The starting design is a nanobody modelled against a GAF domain-containing protein from Deinococcus. Every structure and binding effect described here is computed, not measured.

Target: MSTAPRPENEYARLMALAQYGILDTVPEESFDRLVRLASHVLQTPAAYLNFVDGHRQWSKAAAGASPVETPLSESMCAWTITQDTPMVVEDTQQDPRFCDYPMVTGQPHIRMYAGAPLITPSGHRIGTLCVTDTQVHPLSDTDLQTLQDLAALVVTEA

Starting binder: QVQLQESGGGLVQAGGSLRLSCAASGSTSSIDINGWYRQAPGKEREFVAGIFSDGSTKYADSVKGRFTISRDNDTVYLQMNSLKPEDTAVYYCAALVIRRRGGYSDIWYWGQGTQVTVSS

Predicted complex (target, then binder):
């Protein structure tokens, strides 16, 4: 399986994440609401708010699915945080990065992923707001801008 | 802009070998992943093999142990050994440029394809 490269300035990124105190905290309606809105507006069956630390992807909130913890070697969000704009995977089965990930080859058989990085005011990418579908699901540039805007609201709430 | 040109296809007996080449030109330093895909008549295009910028490789289960992807500068190769009739397809090379700024979708470049036919 293909593991995401380390983001730039990984130490500083992890310190920025730690300052939020968000990891392993209980569910909070304010984040649940934003994740439900992402799922609704983008018309996807599932959405997640994930934070990415040095060894795992961890779900703070999920809609249409249960929160999960994922090793970085199986994390699409770990790839998303290497860039400033949303990462779009139009068909996971055709993507050499993800076609053998457990969530693609097994349940829930994800076919589409779109994730927007959670960018702190200092520019660190500490996690993602993402949506998934078990079918190929095209998103417009307007849809991706919406996902990015919702990700910015998540950062404001955190 | 990246242009890709495949070569090396042809007719081969089952159990035989072929080596496909994919010459890349243009903005080749921007390529994050090179790959080979194939499409048999009446089927969807499927992933065969990929090579990442760090040199790591990935293979579809159907070709593991028989096919080898490699890269030398701007040329990507697919060594296909122990060929079977079910390997018959048009083989396409691909280059993926991950778009980190200035847009949302990654950029895929494709060659025109080269026919591989494996006879029994």

Numbering is sequential along each chain. Binder I33, F47, F52 and K58 gather around target P96, while framework residues Y37 and R45 hydrogen-bond to target Q94. In the binder's CDR3 loop, Y104 lies against target P86 and L144, and D106 forms a salt bridge with target R97. Each trial mutates the incumbent, the best binder so far.

Problem: Do I to L at position 33, F to L at 52 and R to K at 100 tighten binding?

Solution: No, predicted binding is far weaker. Originally, binder I33 and F52 rest on target P96 and R97, and R100 on target Q83. The variant cannot be placed reliably, and no single mutation can be blamed.

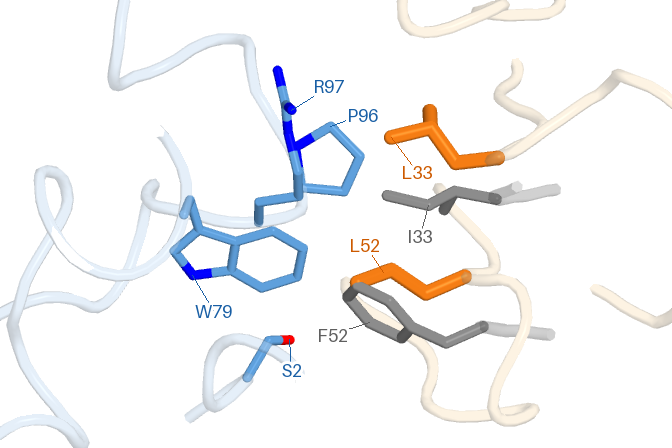
F to L at position 52 and I to L at 33 near target P96 and R97, with old side chains gray, new ones orange and target residues blue. Only one of the repeated predictions is pictured each time, with dashes for its possible hydrogen bonds; a bond that most other predictions lack is treated as absent in the text.

Problem: Is W to I at position 108 bad news for binding?

Solution: Yes, predicted binding suffers greatly. Binder W108 only grazes target Q94, D95 and P96, so its contacts do not explain why the variant lacks a dependable pose.

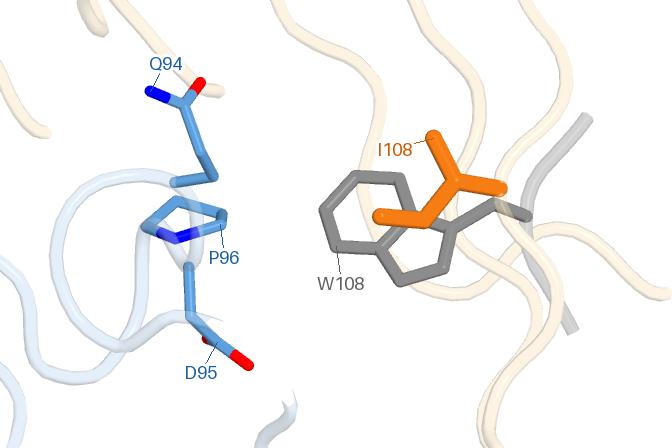
W to I at position 108, near target Q94, D95 and P96.

Problem: Would skipping G to E at position 103 mean missing a better binder?

Solution: No, predicted binding is about the same. The hydrogen bond to target T85 uses the binder's backbone and survives. Binder R99 gains contacts with target T85 and P86, while Y104 leaves target D141.

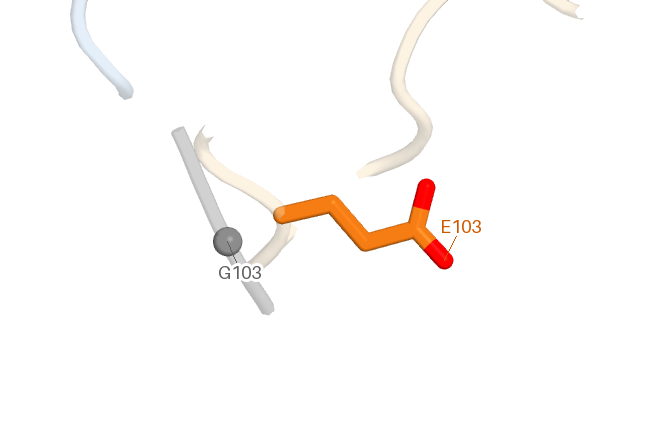
G to E at position 103, with no target residue close enough to draw.

Problem: Do K to E at position 58, Y to W at 104 and S to H at 105 qualify as an improvement?

Solution: They do not; predicted binding falls sharply, with no trustworthy pose. Glutamate may repel target D100, the salt-bridge partner of binder K58, though the other mutations could also contribute.

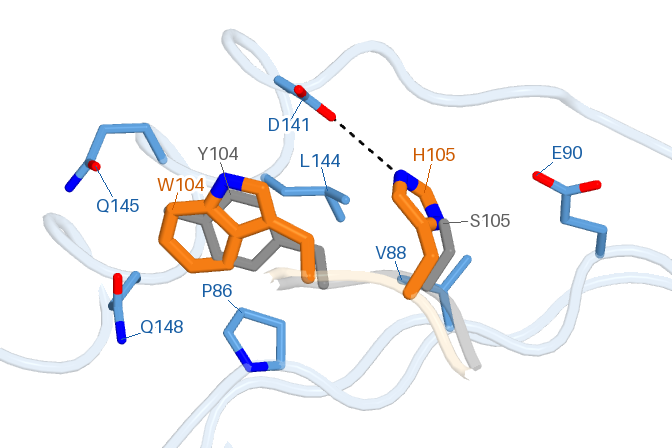
Y to W at position 104 and S to H at 105, near target P86, E90 and L144.

Problem: Would Y to H at position 104 compromise the binder's hold?

Solution: Yes, the modelled hold weakens. Tyrosine lies against target P86, D141 and L144 and hydrogen-bonds to Q145 and Q148. The smaller histidine only brushes target T85, probably leaving nonpolar surface uncovered. Binder R45 also loses its bond to target Q94.

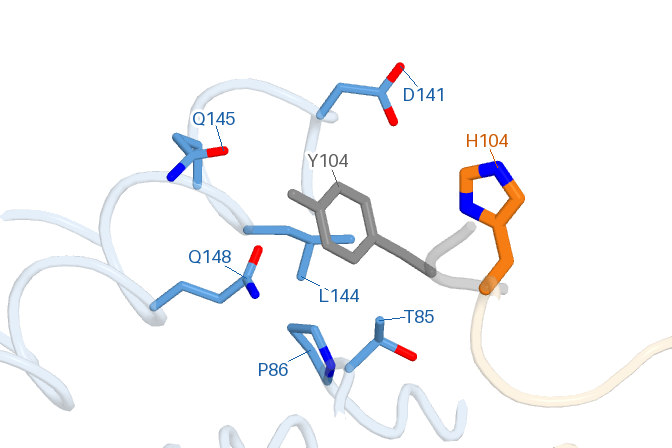
Y to H at position 104, near target T85, P86 and L144.

Problem: Does the variant with F to W at position 52 bind more tightly than the incumbent?

Solution: No, predicted binding is essentially unchanged. Either aromatic ring covers target P96 and R97, which seems sufficient, although tryptophan leaves target S2 and binder K58 loses hydrogen bonds to target S2 and R97.

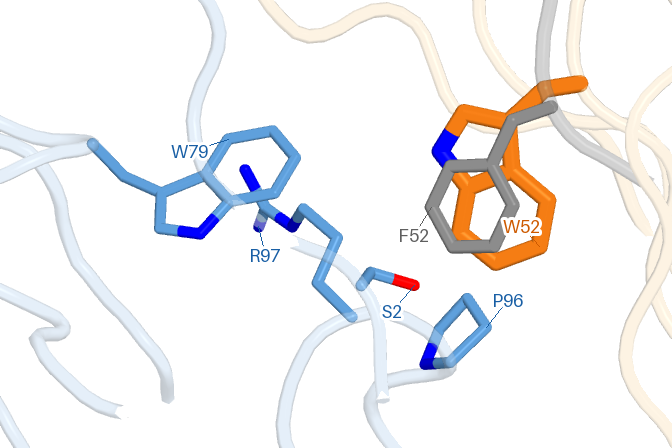
F to W at position 52, near target S2, P96 and R97.

Problem: Do K to T at position 58, I to D at 98 and R to S at 100 spell trouble?

Solution: Yes, predicted binding suffers badly, and no convincing pose emerges. Losing binder K58's salt bridge to target D100 may matter, but so may the changes beside target Q83.

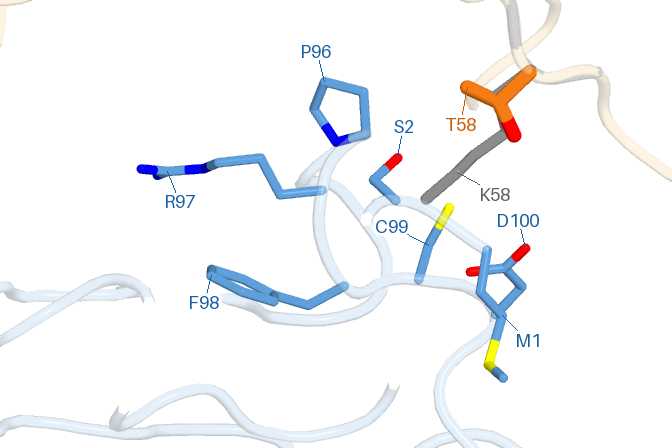
K to T at position 58, overlaid on the earlier pose near target P96, R97 and D100.

Problem: Would discarding I to L at position 98, Y to N at 104 and D to K at 106 sacrifice a better binder?

Solution: No, predicted binding declines steeply, leaving the placement uncertain. Lysine could repel target R97, and polar asparagine may suit target P86 and L144 poorly, but neither effect is isolated.

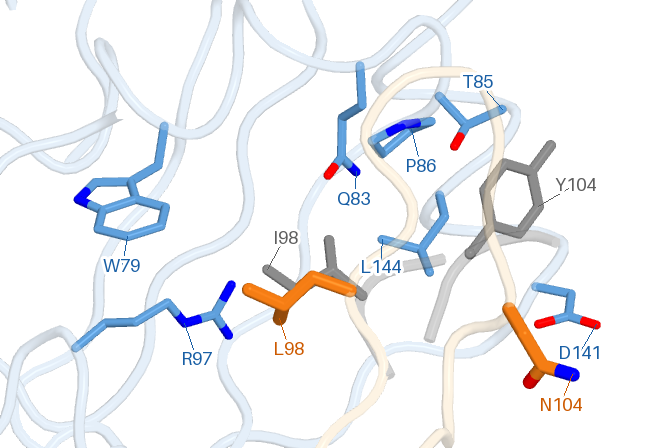
Y to N at position 104 and I to L at 98, overlaid on the earlier pose near target P86 and R97.

Problem: If only improvements count, do I to L at position 98, R to P at 100 and G to R at 103 qualify?

Solution: They do; predicted binding rises, and this becomes the incumbent. Binder L98 settles against target R97, which isoleucine only skims. Binder L96 gains packing on target P96, and R99 bonds to the target backbone at W79 and T80. Together these gains may outweigh the lost packing on target Q83 at position 100 and the lost bond to target T85 at 103.

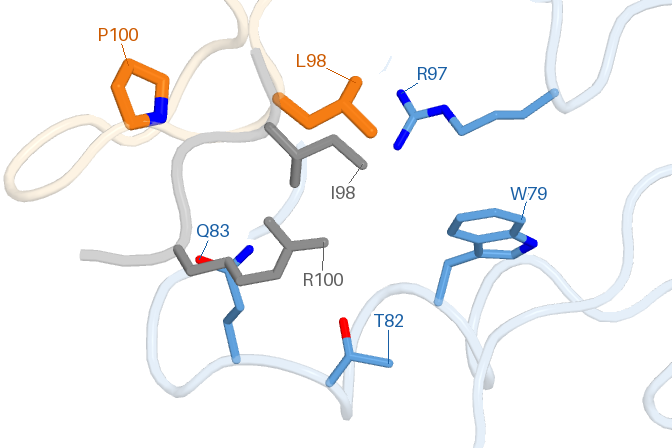
I to L at position 98 and R to P at 100, near target Q83 and R97.

Problem: Would L to R at position 98, Y to A at 104 and S to D at 105 loosen the hold?

Solution: Yes, the predicted hold is far weaker, with no reliable pose. Possible causes include arginine facing target R97, aspartate facing target E90, and alanine covering little of target P86 and L144.

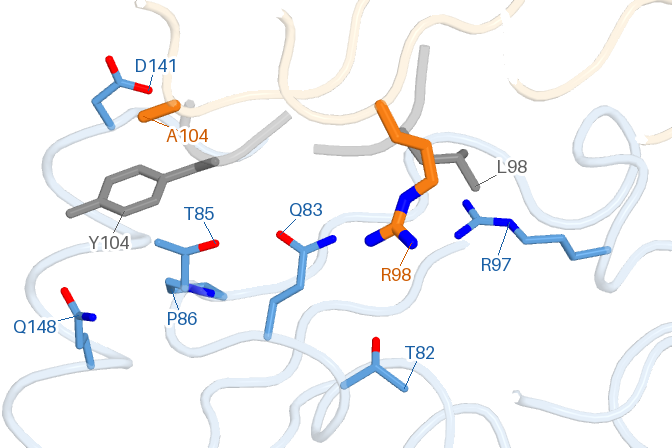
Y to A at position 104 and L to R at 98, overlaid on the earlier pose near target P86 and R97.

Problem: Do R to A at position 99, Y to I at 104 and D to N at 106 give tighter binding?

Solution: No, computed binding is much weaker. Alanine loses arginine's hydrogen bonds to target W79, T80, T82 and T85. Isoleucine retains target P86 and L144 but loses tyrosine's hydrogen bonds, and asparagine trades the salt bridge for a bond to target V88. The damage may be shared.

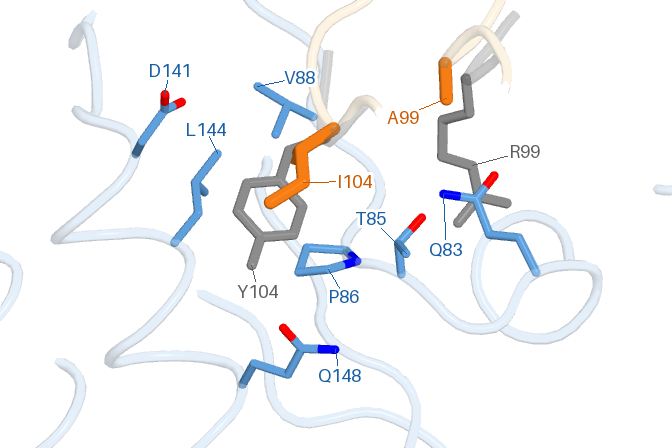
Y to I at position 104 and R to A at 99, near target Q83, P86 and L144.

Problem: Is S to Y at position 105 bad news for binding?

Solution: No, predicted binding rises, and the mutation joins the incumbent. Serine scarcely reaches target E90, whereas tyrosine lies on target V88 and L144 and hydrogen-bonds to the L139 backbone. A ring with a polar tip apparently suits this nonpolar patch.

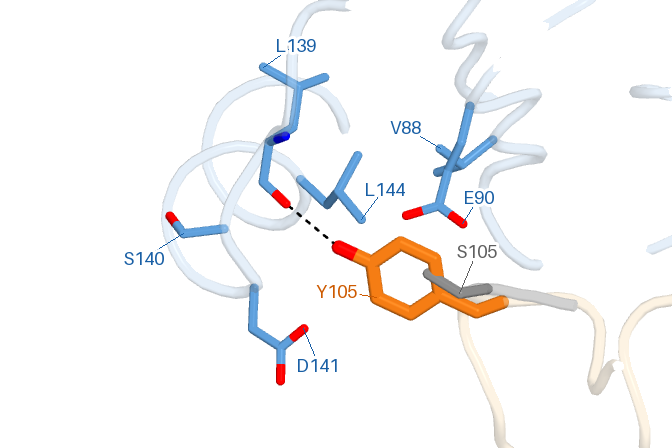
S to Y at position 105, near target V88, L139 and L144.

Problem: Would passing over K to S at position 58 mean missing a better binder?

Solution: No, predicted binding drops heavily. Serine keeps only the bond to target P96's backbone, losing lysine's packing, its bonds to target S2 and R97, and its salt bridge with target D100. Reach and charge probably both matter.

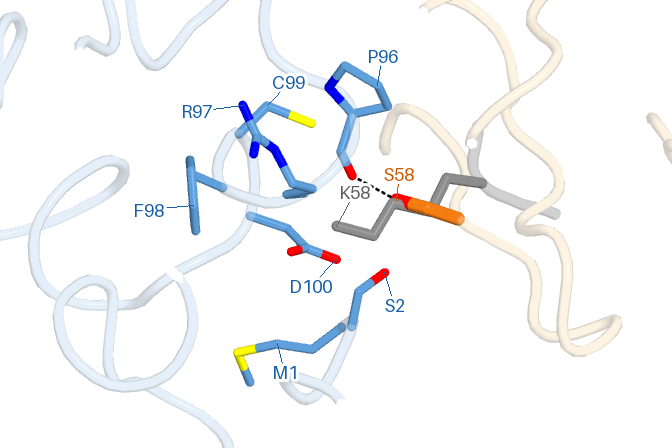
K to S at position 58, near target S2, P96 and D100.

Problem: Does D to S at position 106 qualify as an improvement?

Solution: It does not; predicted binding is flat. Losing the salt bridge to target R97 may be offset by relieving repulsion from target D95. Binder R99's bonds to target W79 and T80 also vanish without evident net cost.

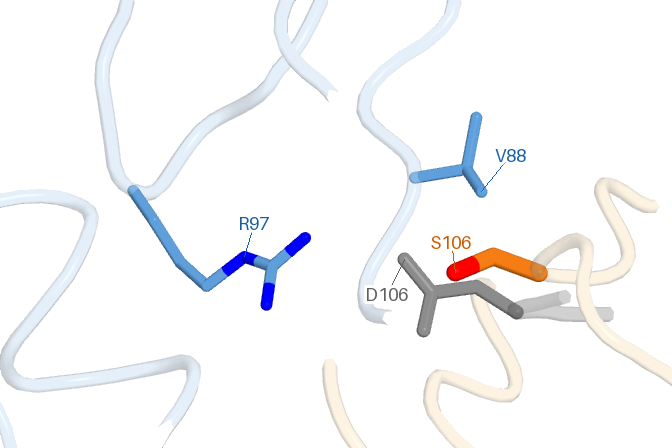
D to S at position 106, near target V88 and R97.

Problem: Would F to V at position 52, L to Y at 98 and W to T at 108 compromise the hold?

Solution: Yes, the predicted hold weakens severely, and the pose is unresolved. Packing around target P96 and R97 may be disturbed, though replacing binder W108 alone is also costly in an earlier trial.

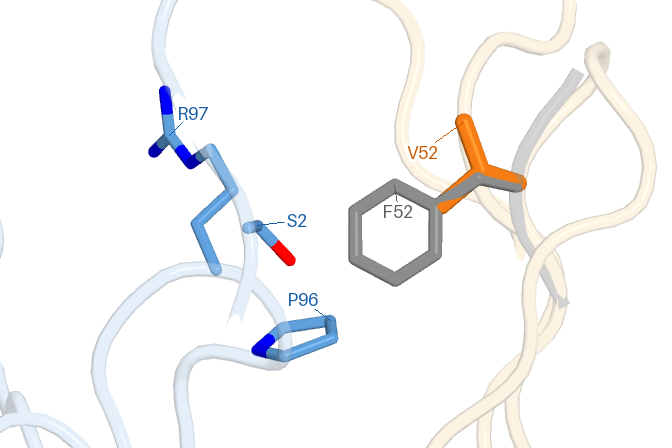
F to V at position 52, overlaid on the earlier pose near target S2, P96 and R97.

Problem: Does I to M at position 33 tighten binding?

Solution: No, predicted binding is far weaker. Both side chains sit against target P96 and R97, so the contacts leave this loss unexplained.

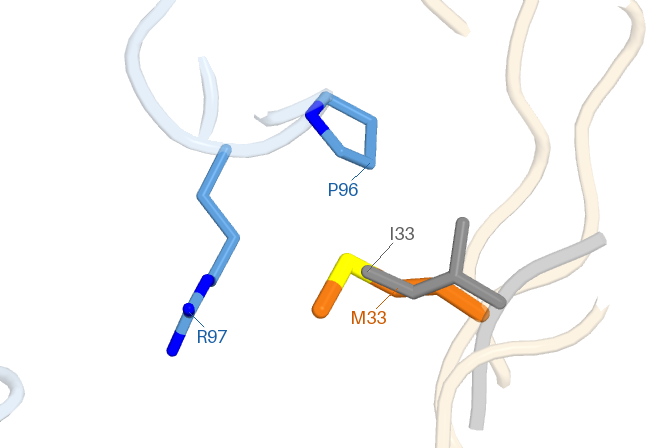
I to M at position 33, near target P96 and R97.

Problem: Does Y to P at position 104 spell trouble?

Solution: No, predicted binding improves, and the mutation is kept. Proline gives up the bonds to target Q145 and Q148 but still covers P86 and L144. Its backbone now hydrogen-bonds to that of target V88, and binder G102 bonds to target T85. Proline's rigidity may shape the loop for this pairing.

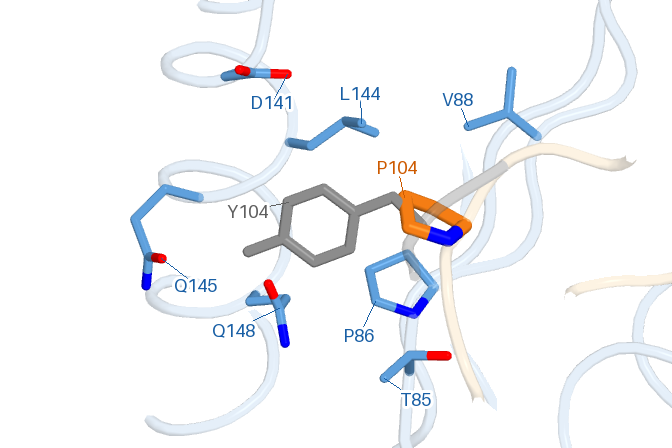
Y to P at position 104, near target P86, V88 and L144.

The overall best design carries I to L at position 98, R to P at 100, G to R at 103, Y to P at 104 and S to Y at 105. Its interface is confidently modelled, and it is predicted to bind far better than the start.

Final binder: QVQLQESGGGLVQAGGSLRLSCAASGSTSSIDINGWYRQAPGKEREFVAGIFSDGSTKYADSVKGRFTISRDNDTVYLQMNSLKPEDTAVYYCAALVLRPRGRPYDIWYWGQGTQVTVSS

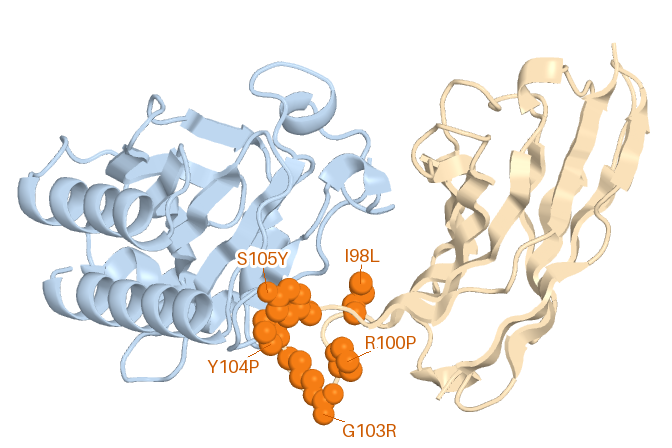
The final complex, with the target pale blue, the binder pale orange and side chains that differ from the start as orange spheres.

Around target P96 and R97, the predictions favor a binder with isoleucine at 33, an aromatic ring at 52 and lysine at 58 to reach target D100. Binder L98 and R99 add packing and hydrogen bonds, though neither is tested alone. Along target P86, V88 and L144, the favored pair is proline at 104 and tyrosine at 105, combining nonpolar cover with bonds to the target backbone. Binder positions 103 and 106 tolerate some change. The predictions argue against methionine at 33, a short neutral side chain at 58, histidine at 104 and isoleucine in place of W108.